User: The target is a BclA C-terminal domain-containing protein from Lachnospiraceae, possibly just one domain of it, and the binder is a nanobody.

Target sequence: MPLVFDRNGAVLGDAVVHGQNSPDITIRQPGTYYVSFHGAVTPGPGAAFPLSVRLFLTSQGTEVAGASAVHTFTAPGTTAGMSFSQILDVSSAPAVLQVNSEGGGFIYGEVNICVIKLY

Starting nanobody: EVQLQASGGGLVQPGGSLRLSCAASGITISDLFLSWYRQAPGKQREVVATILPDGQTFYQDSVEGRFTISRDMAKNTVYLQMNSLKPEDTAVYFCNAIRADPYPEEYWGQGTQVTVSS

A model of the two together, with the target as the first chain:
């Protein structure tokens, strides 16, 4: 399930576009990009433990190798800070990036993503 | 107020060299992504070189081996050494700085003209 970015996680440079309250980060130019994600994750109500969350970046729906993070919760009411970064080669534009989650229903806070064209 | 002041452009013959400077004020460059962009007439602005906070560098294929991005932490300045200049390098060059964490912010310098012409 893709995460929605509302007003943080700046999309940087001329080549990258993000609409408010959208899961979509659109790359408008081919190139090599640095992508970093930071966010806080809390188990949703009714979860059974142990509960693992995996966050991962997709480009055009395909997972970007190495752009992922995993955490295992052992109790309700706990929050984990999660982050990843990766260099991504975009061979054709437009390309839509999203951060997706799997493992259950989670509550997200303080999410941000930074996308920088390197060359 | 954060300012990036780019300088060092000029007119040069093919095969010549120029060194661009971008002095930063109001922000310390040590943790920033620093890039040089260029824009030729009628073309989209493009990144030619980037240096990451850890010192890793990246170059557009057309300039690799001829251009070198570097920084001087004591002078709070990023540089672009341009060697073996070609007419196709003619453009306005801009420096760019991005702070990725905790809240991403982007800053642009004013352009400096580089003209490579015989």

Where does the nanobody sit?

Reply: It lies across several strands and the target's C-terminal tail. The structures and outcomes here are model-based predictions, and none has been tested experimentally. Numbering is sequential along each chain, not an antibody scheme.

The binder's Phe33, in CDR1, rests against target Tyr34 and Ile116. Framework Val47 and CDR2 residues Thr50 and Phe58 gather around target Leu118, while CDR3 covers the region of target Leu12 and Cys114. Binder Arg45 forms a salt bridge with target Asp14. Each variant is compared with the reference, meaning the best design so far.

User: Is Phe58Val predicted to let the binder engage the target more strongly?

Reply: No, far less strongly. Binder Phe58 lies against target Leu118 and Tyr119, and with valine the model finds no reliable binding arrangement. Valine is hydrophobic too, but probably too short to cover what the ring covers.

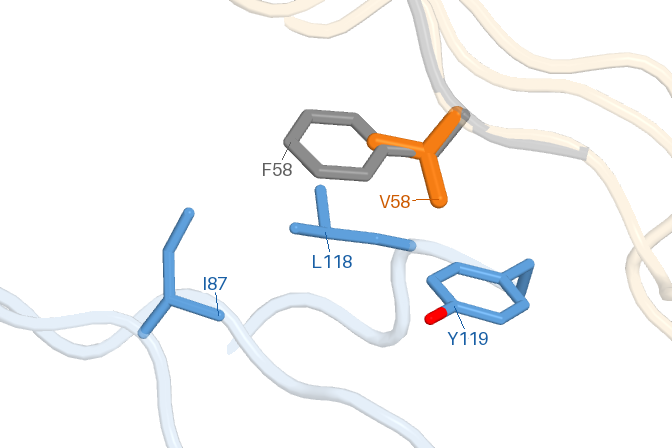
Phe58Val overlaid on the reference pose near target Leu118 and Tyr119, with the old side chain gray, the new one orange and target residues blue. Dashes in these pictures mark polar contacts in a single prediction; a bond that most other predictions lack is treated as absent in the text.

User: I'm curious whether Phe33Gln+Ser35Trp+Thr50Met leaves the target bound more firmly in the model.

Reply: No, far less firmly, and the pose becomes uncertain. Glutamine puts a polar group where Phe33 meets target Tyr34 and Ile116. Methionine lacks the hydroxyl with which Thr50 can hydrogen-bond to the target's Leu118 backbone, and tryptophan adds bulk at a position with no steady contact. Any of these could be responsible.

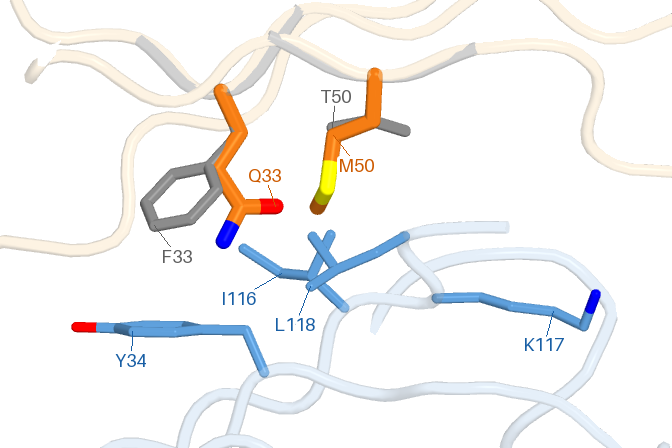
Phe33Gln and Thr50Met overlaid on the reference pose near target Tyr34, Ile116 and Leu118.

User: Would Ile98Val+Pro104Phe be expected to bind weaker or stronger?

Reply: Weaker, most likely, with no dependable pose. In CDR3, Ile98 contacts target Leu12 and Ile116, and Pro104 sits against target Gly9, Ala10, Leu12 and Cys114. Shortening one and replacing the other's compact ring with a large aromatic may spoil the loop's fit.

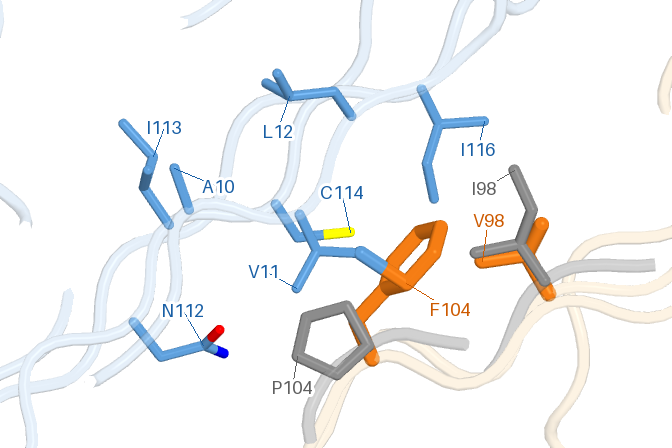
Ile98Val and Pro104Phe beside target Leu12, Cys114 and Ile116.

User: Could Phe33Tyr+Tyr59Val+Ala100Pro boost the predicted affinity?

Reply: No, it likely reduces it sharply, and the binder has no settled placement. Tyrosine adds a hydroxyl near target Tyr34 and Ile116, and proline constrains the backbone where Ala100 meets target Cys114. Binder Tyr59 only grazes target Tyr119. The three effects can't be separated.

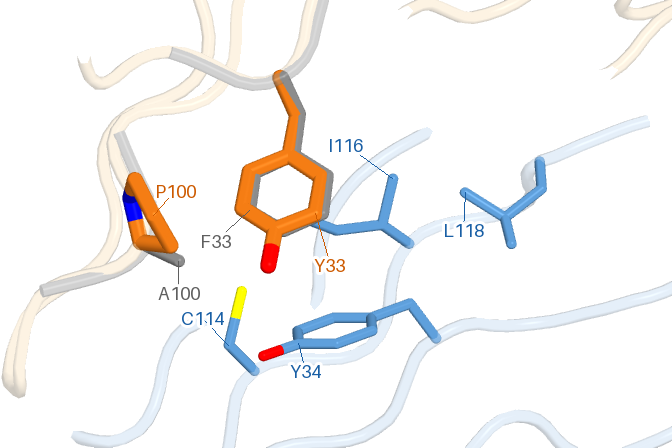
Phe33Tyr and Ala100Pro overlaid on the reference pose near target Tyr34, Cys114 and Ile116.

User: Will Gln56Arg+Tyr103Ser strengthen the modelled engagement?

Reply: Yes, it is predicted to, and this variant becomes the reference. Neither original residue has a steady contact, whereas Arg56 brushes target Ile87 and Ser103 brushes target Asn112. Binder Pro104 gains contact with target Val11, Ile98 and Glu106 leave target Leu12, and Gln44 loses a hydrogen bond to target Gln29. CDR3 seems to resettle, though these exchanges don't clearly explain the gain.

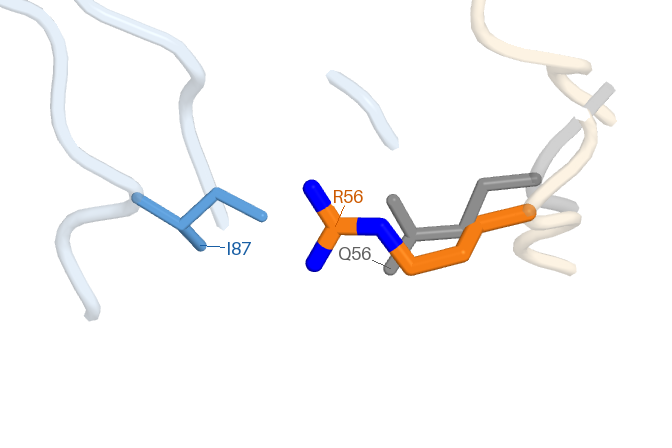
Gln56Arg beside target Ile87.

User: Does Ile98Leu hold the target more firmly in the predictions?

Reply: No, far less firmly. Binder Ile98 now rests against target Val11 and Ile116, and leucine yields no trustworthy pose. The two are equal in size and similarly hydrophobic, so shape probably matters: isoleucine branches nearer the backbone, which may suit both its own strand and this surface.

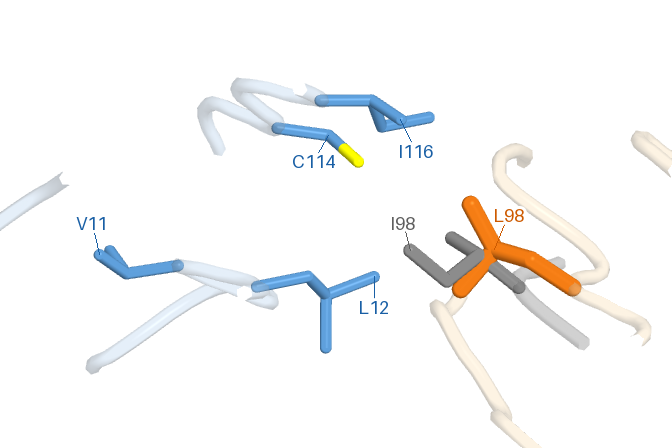
Ile98Leu beside target Val11, Cys114 and Ile116.

User: Is Arg56Gln+Asp101Gly+Glu105Thr predicted to be weaker or stronger?

Reply: Much weaker, most likely, with the placement unresolved. Binder Asp101 leans on target His38 and hydrogen-bonds to it; glycine removes that side chain and may loosen the loop. Arg56 and Glu105 make only light contacts, with target Ile87 and Val11 respectively, but their replacement could also contribute.

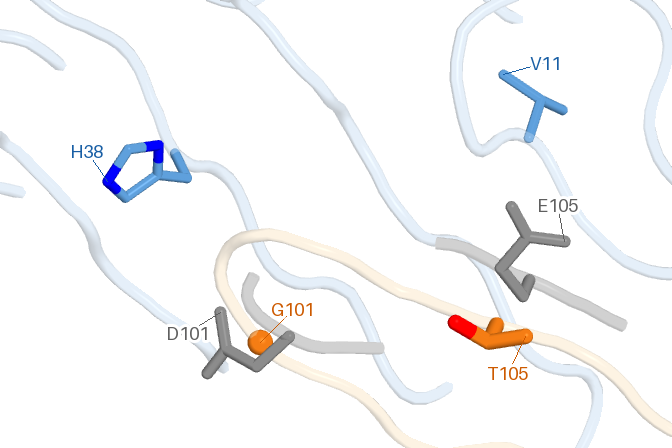
Asp101Gly and Glu105Thr beside target Val11 and His38.

User: Could Leu52Asn raise the computed affinity?

Reply: No, it likely lowers it greatly, leaving no convincing pose. Binder Leu52 only skims target Leu118, so its contacts hardly explain the size of the loss. A polar amide may be poorly suited to this hydrophobic neighborhood, or leucine may help shape CDR2.

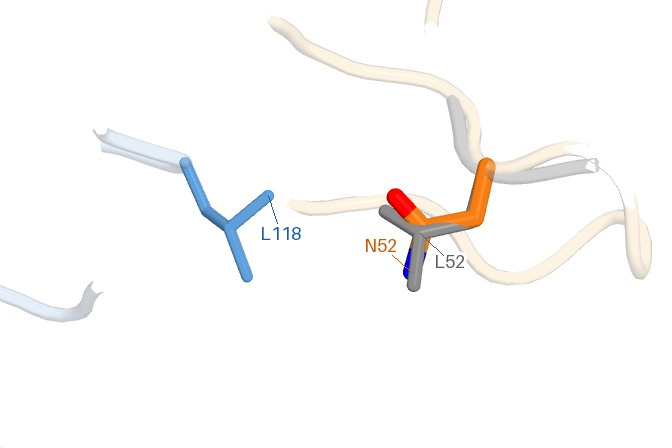
Leu52Asn overlaid on the reference pose near target Leu118.

User: Will Phe33Ile+Tyr59Ile let the modelled binder engage more strongly?

Reply: Yes, more strongly by prediction, and both mutations enter the reference. Ile33 meets target Tyr34 and Ile116 just as phenylalanine does, and Ile59 keeps the faint contact with target Tyr119. The unchanged partners don't explain the gain, but position 33 evidently need not be aromatic.

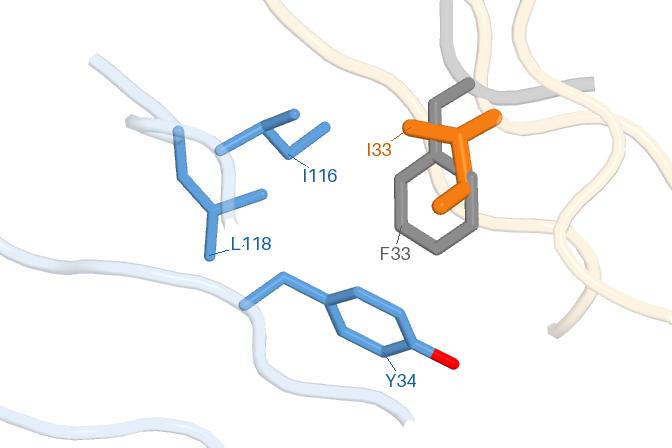
Phe33Ile beside target Tyr34, Ile116 and Leu118.

User: I wonder whether Ala100Leu gives a firmer predicted hold.

Reply: Yes, firmer, and it joins the reference. Binder Ala100 by now only grazes target Ser36 and His38, while leucine reaches Tyr34, Ser36 and Cys114. The longer nonpolar side chain probably fills space over the target's strands that a methyl group leaves open.

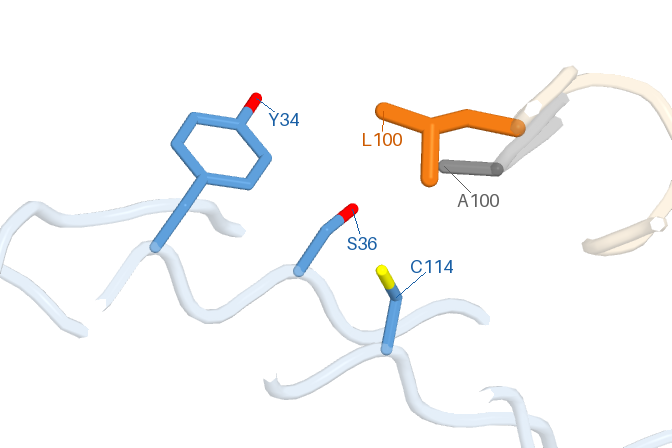
Ala100Leu beside target Tyr34, Ser36 and Cys114.

User: Would Phe58Asp+Ile59Phe come out weaker or stronger in the model?

Reply: Far weaker, most likely, with no reliable arrangement. Binder Phe58 covers target Ile87, Leu118 and Tyr119, and aspartate would put a charge against that hydrophobic patch. This fits the Phe58Val result, although added bulk at position 59, on the fringe of target Tyr119, may also matter.

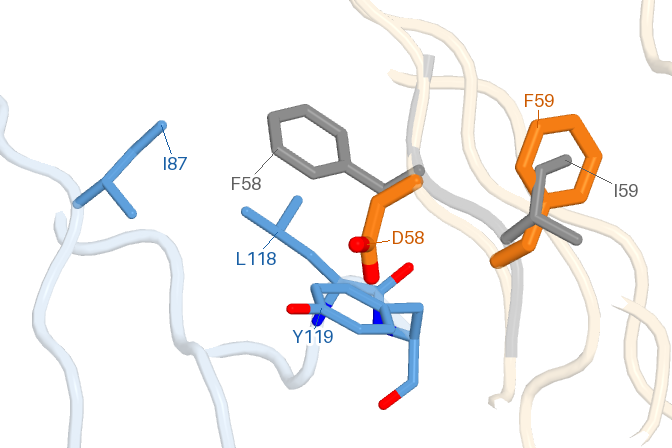
Phe58Asp and Ile59Phe overlaid on the reference pose near target Ile87, Leu118 and Tyr119.

User: Could Pro104Asn improve predicted binding?

Reply: No, it likely reduces it. Binder Pro104 rests against target Val11 and Asn112. Asparagine keeps Val11 and adds a hydrogen bond to the target's Ile113 backbone, but loses Asn112. In this loop setting, the bond apparently doesn't repay the lost contact or proline's rigidity.

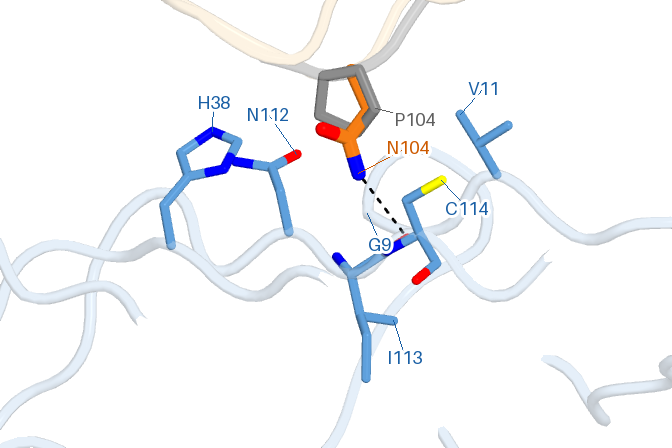
Pro104Asn beside target Val11, Asn112 and Ile113.

User: Is Ile33Leu expected to make the binder engage more strongly?

Reply: No, less strongly. Leucine still meets target Tyr34 and Ile116, but binder Leu100 loses its contact with target Ser36. The different branching may nudge the neighboring CDR3, at least as that loop sits in this reference.

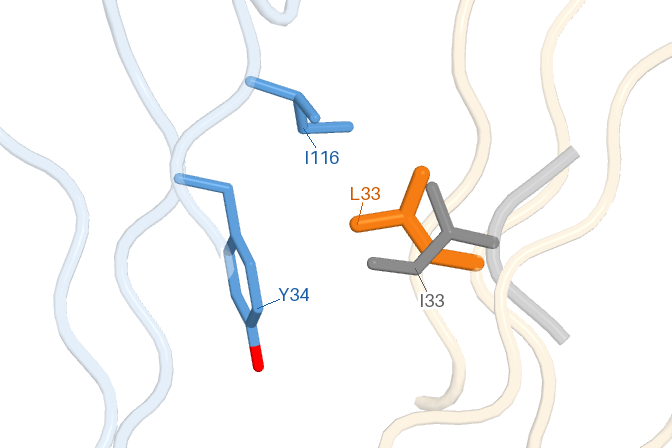
Ile33Leu beside target Tyr34 and Ile116.

User: Does Leu52Val+Leu100Tyr leave the target more firmly bound in the model?

Reply: No, far less firmly, and the pose is in doubt. Both binder leucines now touch target Tyr34, with Leu100 also reaching Ser36 and Cys114. Valine may fall short, tyrosine may be too bulky, or both.

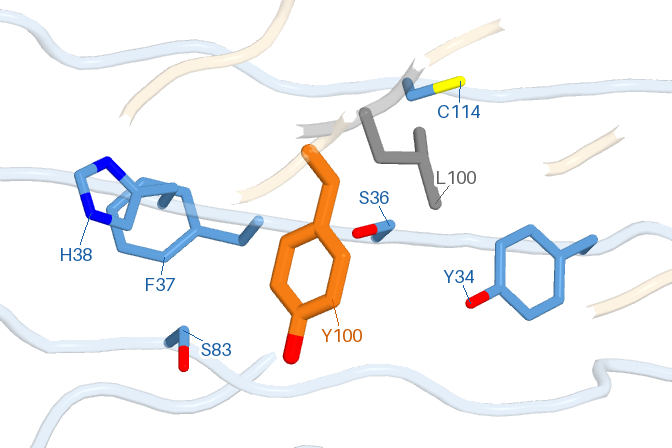
Leu100Tyr beside target Tyr34, Ser36, His38 and Cys114.

User: Would Ile33Met+Phe58Leu have weaker or stronger predicted binding?

Reply: Much weaker, most likely, without a settled pose. Methionine is more flexible than the isoleucine facing target Tyr34 and Ile116, and leucine lacks the flat ring that spans target Ile87, Leu118 and Tyr119. Keeping both positions hydrophobic is apparently not enough.

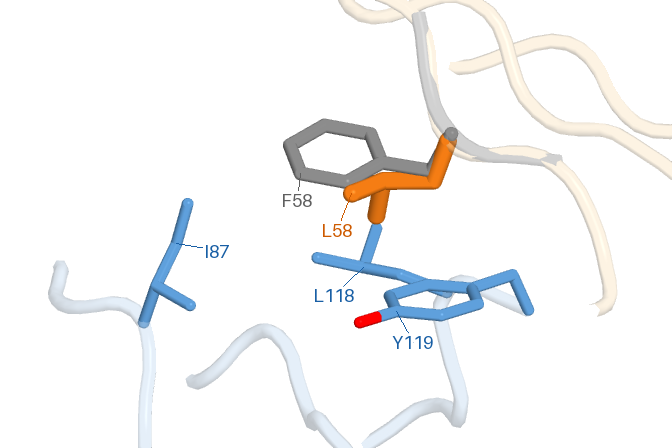
Phe58Leu overlaid on the reference pose near target Ile87, Leu118 and Tyr119.

User: Could Thr50Val+Leu52Arg+Pro102Leu boost the modelled affinity?

Reply: No, it likely cuts it steeply, and no credible pose emerges. Valine resembles threonine in shape but has no hydroxyl for the target's Leu118 backbone. Arginine brings charge and length to the contact with target Tyr34. Binder Pro102 only brushes target His38 and Asn112, but may brace CDR3. No single cause is isolated.

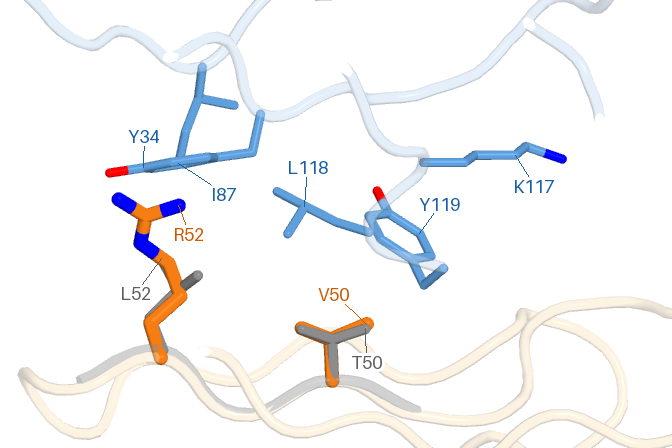
Thr50Val and Leu52Arg overlaid on the reference pose near target Tyr34 and Leu118.

User: Will Thr50Tyr+Ile59Leu give stronger computed engagement?

Reply: No, far weaker in the model, with the placement uncertain. Binder Thr50 nestles against target Leu118 and hydrogen-bonds to its backbone, whereas tyrosine carries its hydroxyl much farther out on a bulky ring. That seems a likelier cause than the swap at position 59, which scarcely meets target Tyr119, but neither is tried alone.

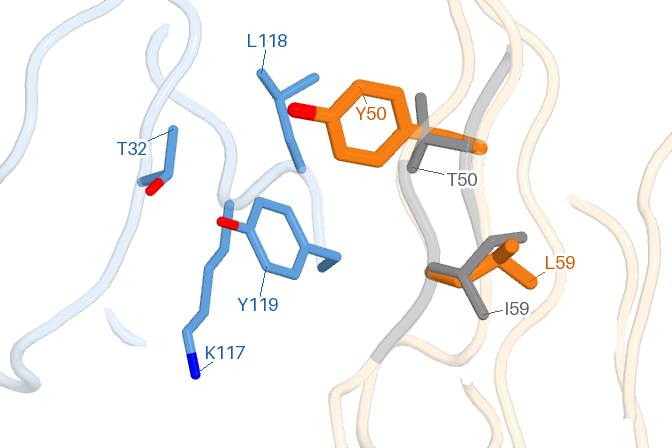
Thr50Tyr and Ile59Leu overlaid on the reference pose near target Leu118 and Tyr119.

User: I'm curious whether Leu52Ile+Pro102Arg+Pro104Val firms up the predicted hold.

Reply: No, the predicted hold is much looser, with no dependable pose. Two CDR3 prolines go at once, one near target His38 and Asn112 and the other against Val11 and Asn112, which may make the loop floppier. Isoleucine also reshapes the contact with target Tyr34, so the blame is unclear.

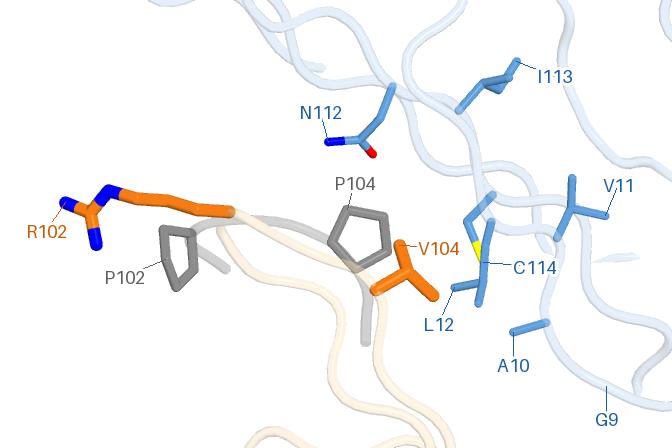
Pro102Arg and Pro104Val beside target Val11, Asn112 and Cys114.

User: Would Ile33Leu+Asp101Ser+Pro104Asn be predicted weaker or stronger?

Reply: Stronger, most likely, so it becomes the reference. Leu33 keeps target Tyr34 and Ile116, and Ser101 grazes target His38, where Asp101 no longer has a steady contact. Asn104 leaves target Val11 and lies against Ser36, Asn112 and Cys114. It hydrogen-bonds to the side chain and backbone of Ser36, and to Asn112, including through its own backbone.

The backbones of binder Leu100 and Pro102 also gain hydrogen bonds to target His38. In exchange, Leu100 leaves target Ser36 and Cys114, and Phe58 leaves target Ile87. Ile33Leu and Pro104Asn each lower predicted binding alone, so the gain depends on context. Serine may let CDR3 settle where asparagine finds its polar partners, though Asp101Ser is never tried by itself.

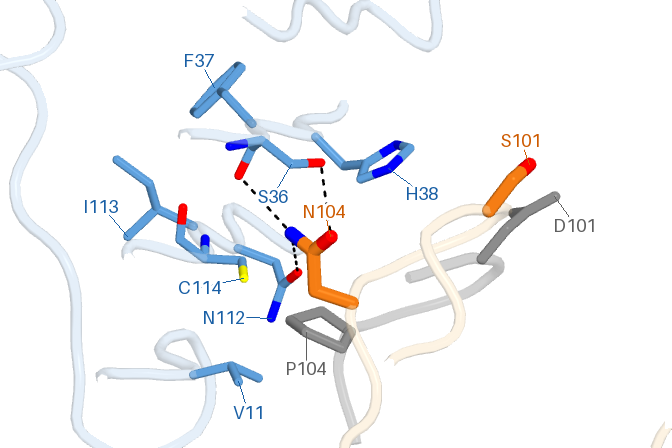
Asp101Ser and Pro104Asn beside target Ser36, His38, Asn112 and Cys114.

User: Which design is best overall?

Reply: That last variant, which is predicted to bind far better than the start and has a confidently modelled interface. It carries Phe33Leu+Gln56Arg+Tyr59Ile+Ala100Leu+Asp101Ser+Tyr103Ser+Pro104Asn.

Final nanobody: EVQLQASGGGLVQPGGSLRLSCAASGITISDLLLSWYRQAPGKQREVVATILPDGRTFIQDSVEGRFTISRDMAKNTVYLQMNSLKPEDTAVYFCNAIRLSPSNEEYWGQGTQVTVSS

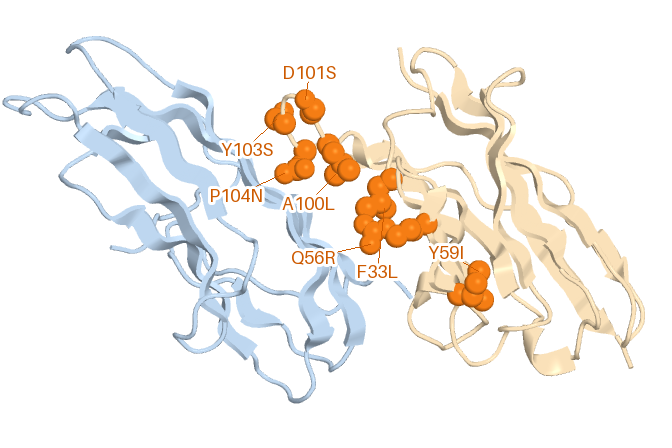
The final complex, with the target pale blue, the binder pale orange and side chains that differ from the start as orange spheres.

User: What does this target want from a binder?

Reply: The predictions favor a closely fitted hydrophobic surface with a hydrogen-bonded edge. At the target's Leu118 and Tyr119, they favor the binder's aromatic Phe58 and small, hydroxyl-bearing Thr50. Val47 and the Arg45 salt bridge to target Asp14 persist there and nearby, though neither is varied.

Around target Tyr34 and Ile116, they favor branched aliphatic side chains: leucine at binder positions 52 and 100, and isoleucine or leucine at 33, depending on CDR3. Ile98 suits target Val11, Cys114 and Ile116. At target Ser36, His38 and Asn112, they favor hydrogen bonds from the CDR3 backbone and Asn104, in the company of Ser101 and Leu33.

The clearest things to avoid are shrinking Phe58, making Leu52 polar and changing the branching of Ile98. Replacing Thr50 or Pro102, or putting tyrosine or proline at 100, also looks unfavorable, but only from combined mutations.